# Side-chain swaps in a minibinder for an Agromyces protein

The starting design was an 83-residue helical minibinder, set against a mycothiol-dependent maleylpyruvate isomerase metal-binding domain-containing protein from Agromyces.

Target sequence: MTQHDPARASRIALYRAGADSWRAIDPSFPLWDARCLLAHVEAVGDHFVVLSLVPPLGGVTEVATLSAAEDVVEQIRRAA

Starting binder: NNLSSKLSEEVVKKLASNIIKFLKEAAEQSPEFYKDIIKALKFSLRADPGLLKSFIKLFKERLKSASGEEAEIIKDVLEEIQQ

The predicted pose of the binder on its target:
Amino acid sequence: MTQHDPARASRIALYRAGADSWRAIDPSFPLWDARCLLAHVEAVGDHFVVLSLVPPLGGVTEVATLSAAEDVVEQIRRAA
Amino acid sequence: NNLSSKLSEEVVKKLASNIIKFLKEAAEQSPEFYKDIIKALKFSLRADPGLLKSFIKLFKERLKSASGEEAEIIKDVLEEIQQ
């Protein structure tokens, strides 16, 4: 009987993909493993958009700050 | 709720353009990574039919003027996300 079920503890990481874009990854996977891909983050005007790349939270979320985008990505990671 | 109507067409265009850039980078890394990203995009867009429709429309329009690698990427994406 396994009693140890640790919560998902890894923090997401943002890699700069361009001047105004980031790729969000789950660092518990190697960078060459597509399972590491959580989201694409884009700065657009005065806000940020987060495109989810993993189920079940598909689609796009708009947020005011990059910090808020990171929170959305963490929600995506936890839901995955 | 009208999530797709809350995003301006300009925002959706920028996302689509940056997805193409990402896929170009992924193709340089490996064919398997490239294909996996396209599948991930399909899965994400299934959850947001309005966004899916917008991406299909934008990619079809962009394909009309695309050539070379960009055209092949757009064709691959359209083939996958329209299934």

The binder's first helix lay across the target's strands, touching a hydrophobic surface that included L37, V44, V49 and L51, with polar contacts to R23 and E42. Its second helix ran from target A34 to the loop spanning L53 to G59, and its third touched target V60.

All structures and binding outcomes here came from computation, and none was measured. Each variant was built on the current lead, the best design up to that point, and compared with it.

## I to V at position 19 and E to L at position 25

This pair of swaps underperformed in silico and was dropped. Binder I19 had rested on target L51, and binder E25 had formed a salt bridge with target R23. The variant had no reliable pose. Valine has less reach and leucine cannot pair with a charge, so either could have contributed.

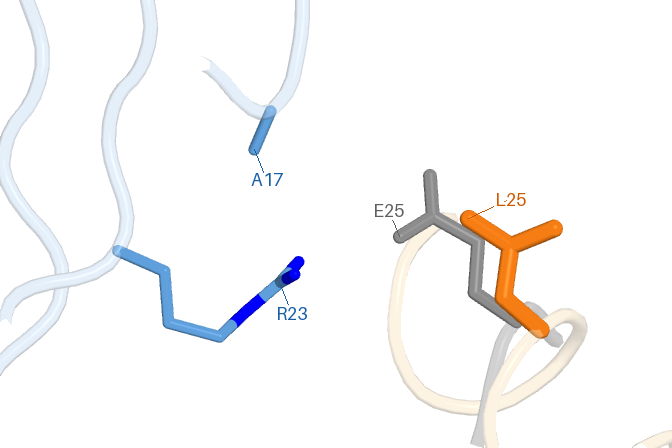
E to L at position 25, overlaid on the earlier pose near A17 and R23, with the old side chain gray, the new one orange and target residues blue. In every panel, a dashed line is a polar contact in that particular model; the discussion ignores those that don't recur across predictions.

## K to R at position 14

The swap was predicted to be neutral, so lysine stayed. Binder K14 had grazed target E42 and V44. Arginine kept the charge and also brushed A43, while binder A40 lost its contact with target L53.

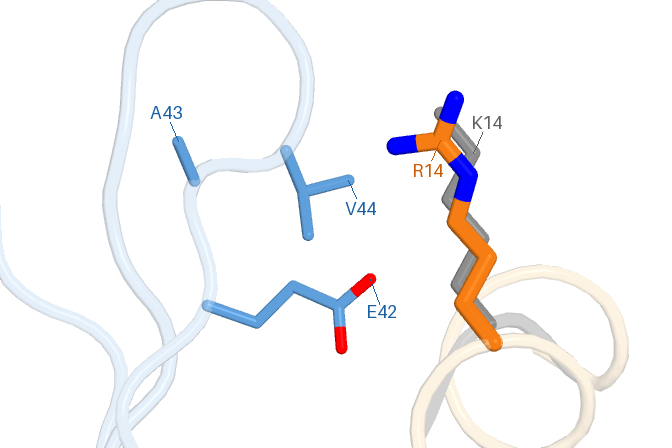
K to R at position 14, beside target E42, A43 and V44.

## I to M at position 19

Methionine outperformed isoleucine in silico and entered the lead. It kept the contact with target L51 and also reached H40, while binder F33 gained a contact with target W32. A longer, flexible hydrophobic chain probably fitted this strand surface more fully.

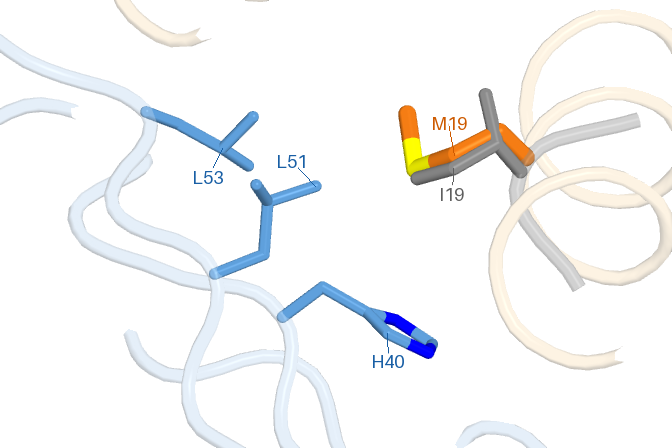
I to M at position 19, with target H40, L51 and L53.

## K to T at position 14 and L to R at position 51

Together these were predicted to be strongly deleterious and were discarded. In the current lead, binder K14 formed a salt bridge with target D20, lay against E42 and hydrogen-bonded to the A43 backbone. Binder L51 rested on target V60. No dependable pose emerged for the variant. Removing a paired charge and placing a new one against valine were both plausible costs, but they could not be separated.

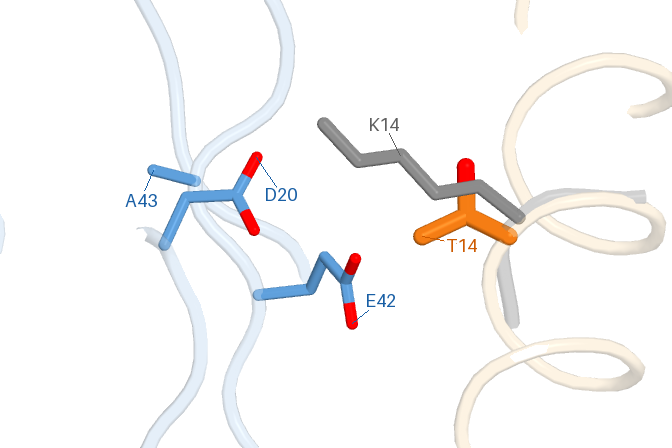
K to T at position 14, overlaid on the earlier pose near target D20, E42 and A43.

## D to S at position 36

The computed outcome was essentially unchanged, and aspartate remained. Binder D36, in the second helix, had sat against target A34. The shorter serine only skimmed it, and binder F33 lost target W32, suggesting that neither contact mattered much.

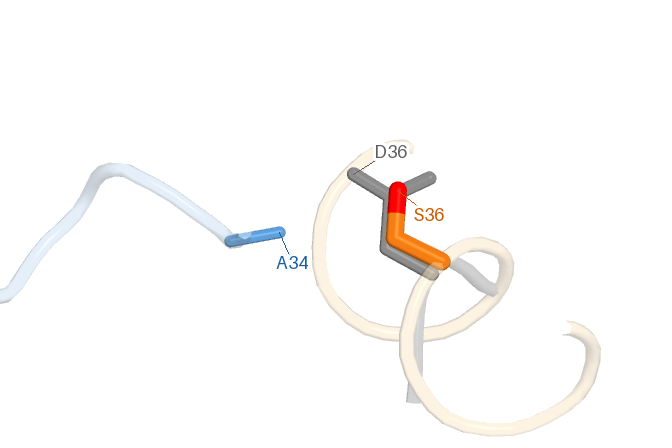
D to S at position 36, next to target A34.

## A to S at position 47

Serine was predicted to be neutral and was not adopted. Both small residues lay against target G58 from the end of the second helix, and the added hydroxyl found no hydrogen-bond partner on the target.

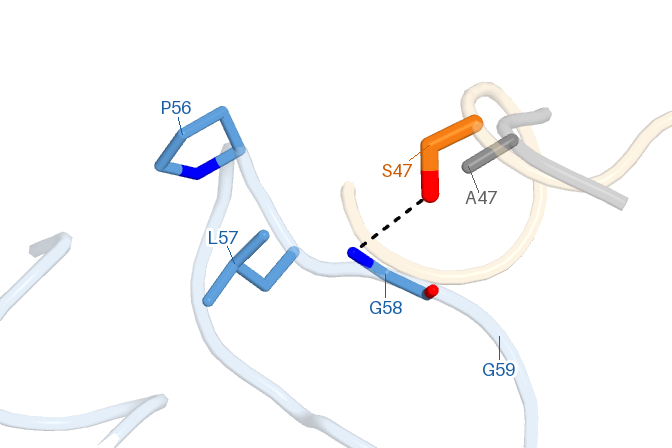
A to S at position 47, beside target P56, L57, G58 and G59.

## L to R at position 3 and L to Y at position 51

The combination was computed to be unfavorable and was set aside. Binder L3 had just reached target E62, whereas arginine made no lasting contact. Y51 still lay on target V60, but binder L7 lost that residue, and binder N18 gained a hydrogen bond to target S21. The larger ring may have displaced L7, although neither swap was tested alone.

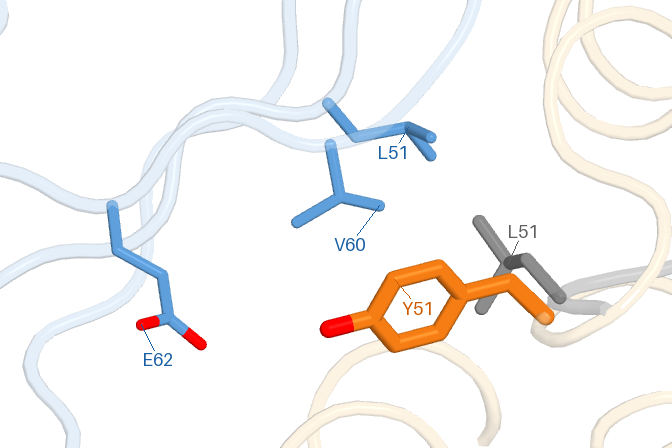
L to Y at position 51, near target L51, V60 and E62.

## E to K at position 25

Lysine underperformed in silico, so glutamate was retained. The swap put a positive charge where binder E25 had paired with the positive target R23, and the model could not place the binder with confidence. Both variants that removed this acid fared worse, which suggested that the salt bridge mattered.

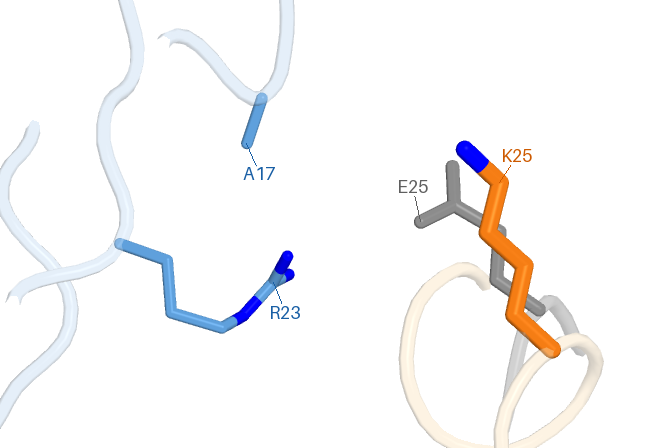
E to K at position 25, near target A17 and R23.

## L to R at position 7

This swap was predicted to be beneficial and was carried forward. Binder L7 had touched target V60 and E62, yet arginine held no stable contact. In the second helix, binder F43 gained contacts with target V54 and P56. The binder may have settled closer to that loop, but the contacts at position 7 did not explain the gain.

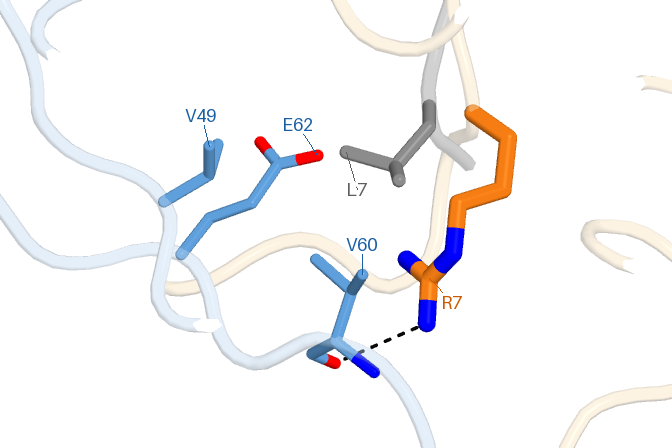
L to R at position 7, with target V49, V60 and E62.

## E to Q at position 28

Glutamine performed about as well as glutamate in silico and was not kept. Neither engaged the target consistently from this first-helix position. Elsewhere, binder R7 hydrogen-bonded to target H47, and binder D48 and L51 touched target G59, with no net benefit.

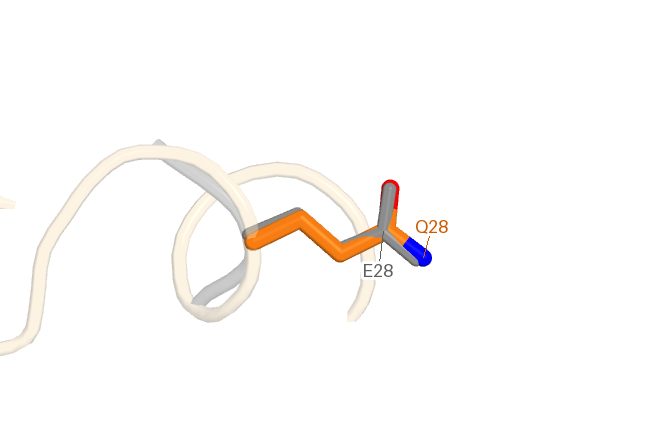
E to Q at position 28, with no target residue close enough to be drawn.

## N to G at position 18 and K to Q at position 35

The pair was computed to be favorable, and both swaps joined the lead. Binder N18 had lain against target E42 and hydrogen-bonded to it, while glycine only brushed H40 and E42. Position 35, in the second helix, had no persistent target contact with either residue. Losing the asparagine side chain may have eased the fit against the strands, but the contacts offered no clear explanation, and neither swap could be credited alone.

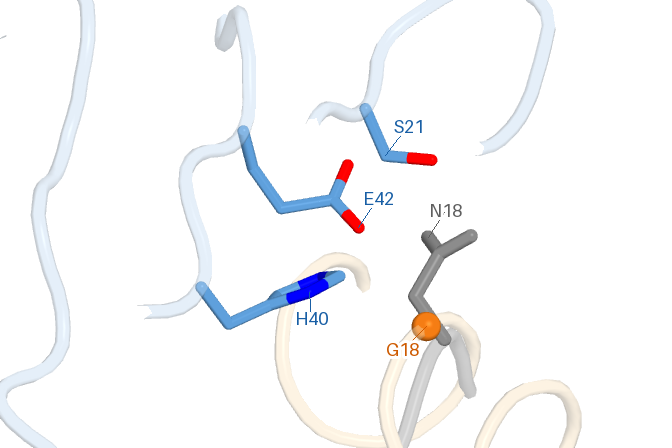
N to G at position 18, near target S21, H40 and E42.

## S to Y at position 44

Tyrosine was predicted to be strongly deleterious and was rejected. Binder S44 had hydrogen-bonded to the backbones of target S52 and G59, and its own backbone also bonded to G59. The variant lacked a credible pose. A bulky ring probably could not fit where serine had tucked so close to the target's main chain.

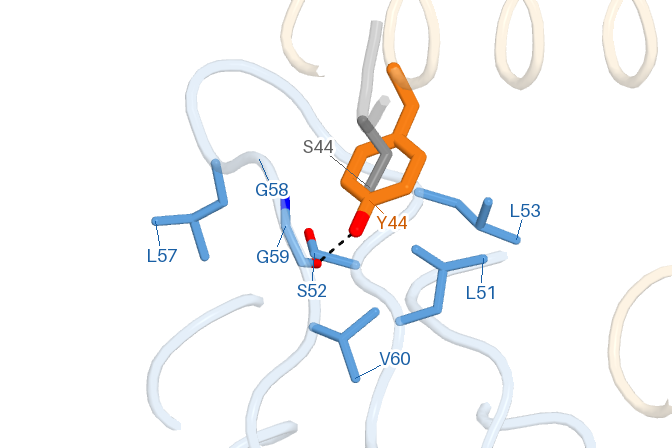
S to Y at position 44, among target S52, L53, G58, G59 and V60.

## L to S at position 15

In silico, serine underperformed by a wide margin, and leucine stayed. Binder L15 had covered target V49 on the hydrophobic strand surface, and with serine the binding pose was uncertain. A short polar side chain would be expected to leave that surface poorly filled.

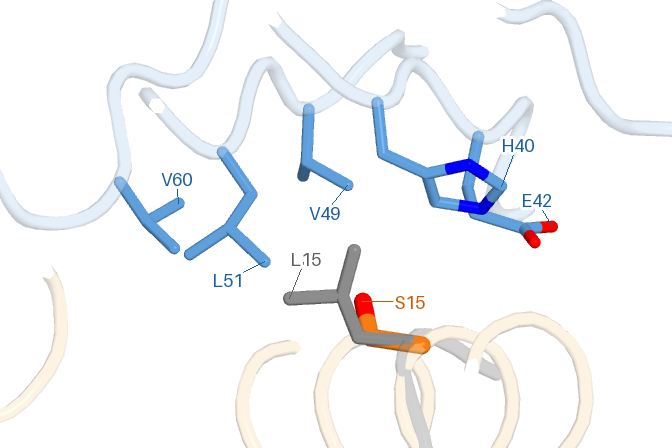
L to S at position 15, overlaid on the earlier pose near target H40, V49 and L51.

## K to R at position 21

The prediction was neutral, leaving the lead as it was. Binder K21 had hydrogen-bonded to the backbone of target A17, and arginine bonded to target S21 instead. One polar contact apparently substituted for the other.

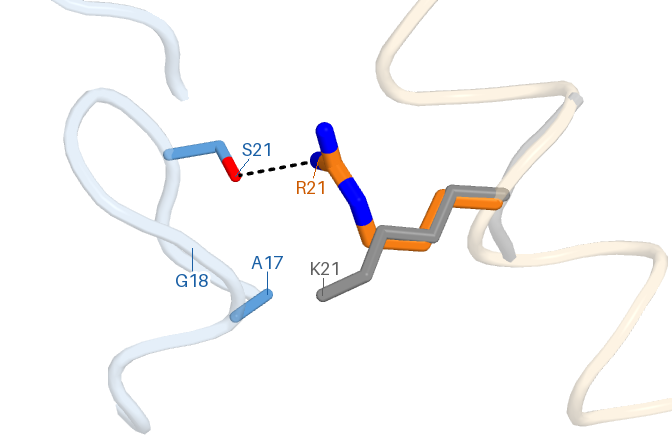
K to R at position 21, beside target A17, G18 and S21.

## F to W at position 43

Tryptophan made little computed difference and was not taken up. Binder F43 had spread over target V54, P55, P56 and L57, whereas the larger ring lay only on P55. The loop seemed to accept either aromatic residue, even with narrower contact.

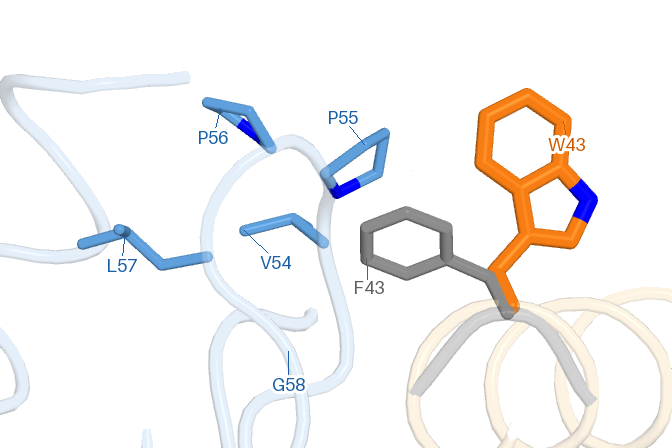
F to W at position 43, against the target loop from V54 to G58.

## A to R at position 40

Arginine outperformed alanine in silico and became part of the lead. Binder A40 had touched only target L53. R40 lay along target L37 and L53 and hydrogen-bonded to the backbones of A34, L37 and L53. Arginine suits such a site because its hydrocarbon stem can cover leucines while its tip donates hydrogen bonds to carbonyls. This apparently outweighed the contacts lost by binder F33 with target W32 and L37, and by binder D36 with target A34.

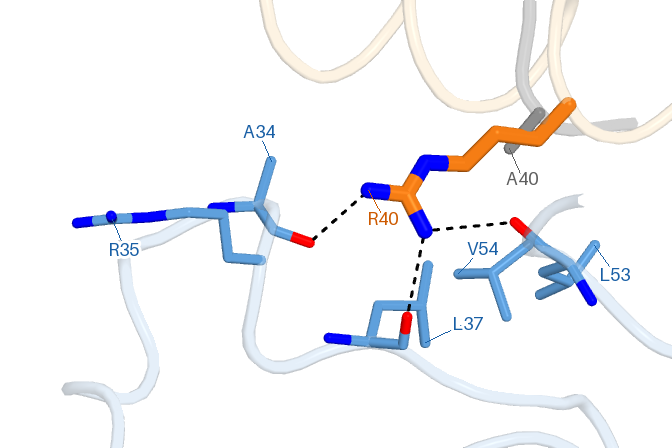
A to R at position 40, with target A34, L37 and L53.

## V to F at position 11

Phenylalanine was computed to be highly unfavorable, so valine remained. Both touched target V44 and V49, but in the variant binder L15 shifted from target V49 to L51, and binder R40 no longer rested on target L37. The ring was probably too large for the site and disturbed the packing beyond it.

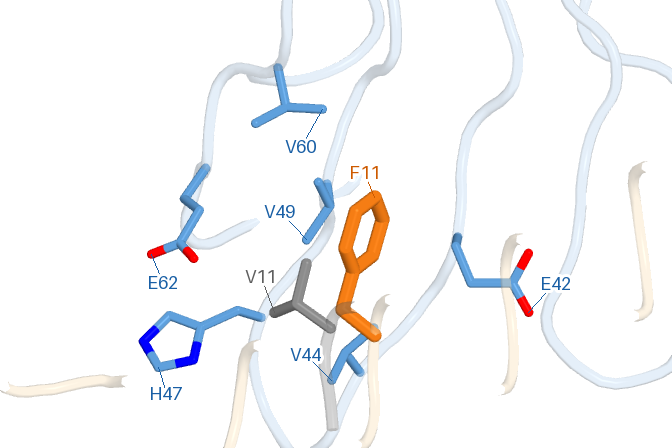
V to F at position 11, near target V44, H47 and V49.

## The final design and what the target favors

The best design overall carried R7, G18, M19, Q35 and R40. It far outperformed the start in silico, and its interface was predicted with confidence.

Final binder: NNLSSKRSEEVVKKLASGMIKFLKEAAEQSPEFYQDIIKRLKFSLRADPGLLKSFIKLFKERLKSASGEEAEIIKDVLEEIQQ

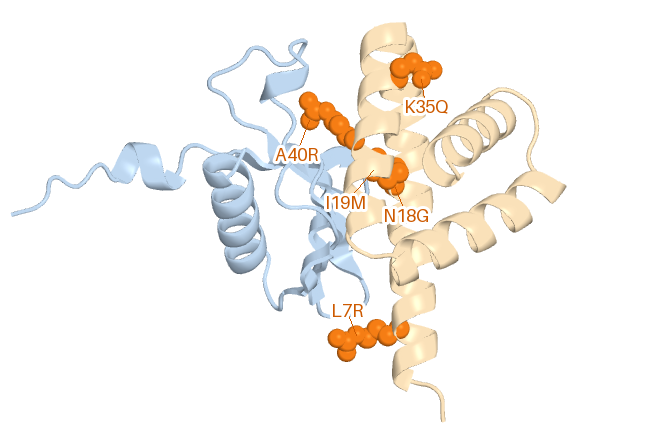
The final complex, with the target pale blue, the binder pale orange and side chains that differ from the start as orange spheres.

Along the first helix, the predictions favored hydrophobic side chains of fitting size: a compact V11 on target V44 and V49, L15 on V49, and a flexible M19 across H40 and L51. They also favored an acid at binder position 25, opposite target R23. Binder K14 paired with target D20, though its removal was never tested alone.

Along the second helix, they favored R40 reaching the target backbone at A34, L37 and L53, and a small hydrogen-bonding S44 beside target S52 and G59. Either aromatic tried at position 43 suited the proline-containing loop. Binder F22, F33, I37 and L51 supplied further hydrophobic contacts whose individual importance was not tested, while positions 21, 28, 36 and 47 tolerated modest swaps.

The changes to avoid, by these predictions, were bulky rings at binder positions 11 and 44, a small polar residue at 15, and a positive charge at 25.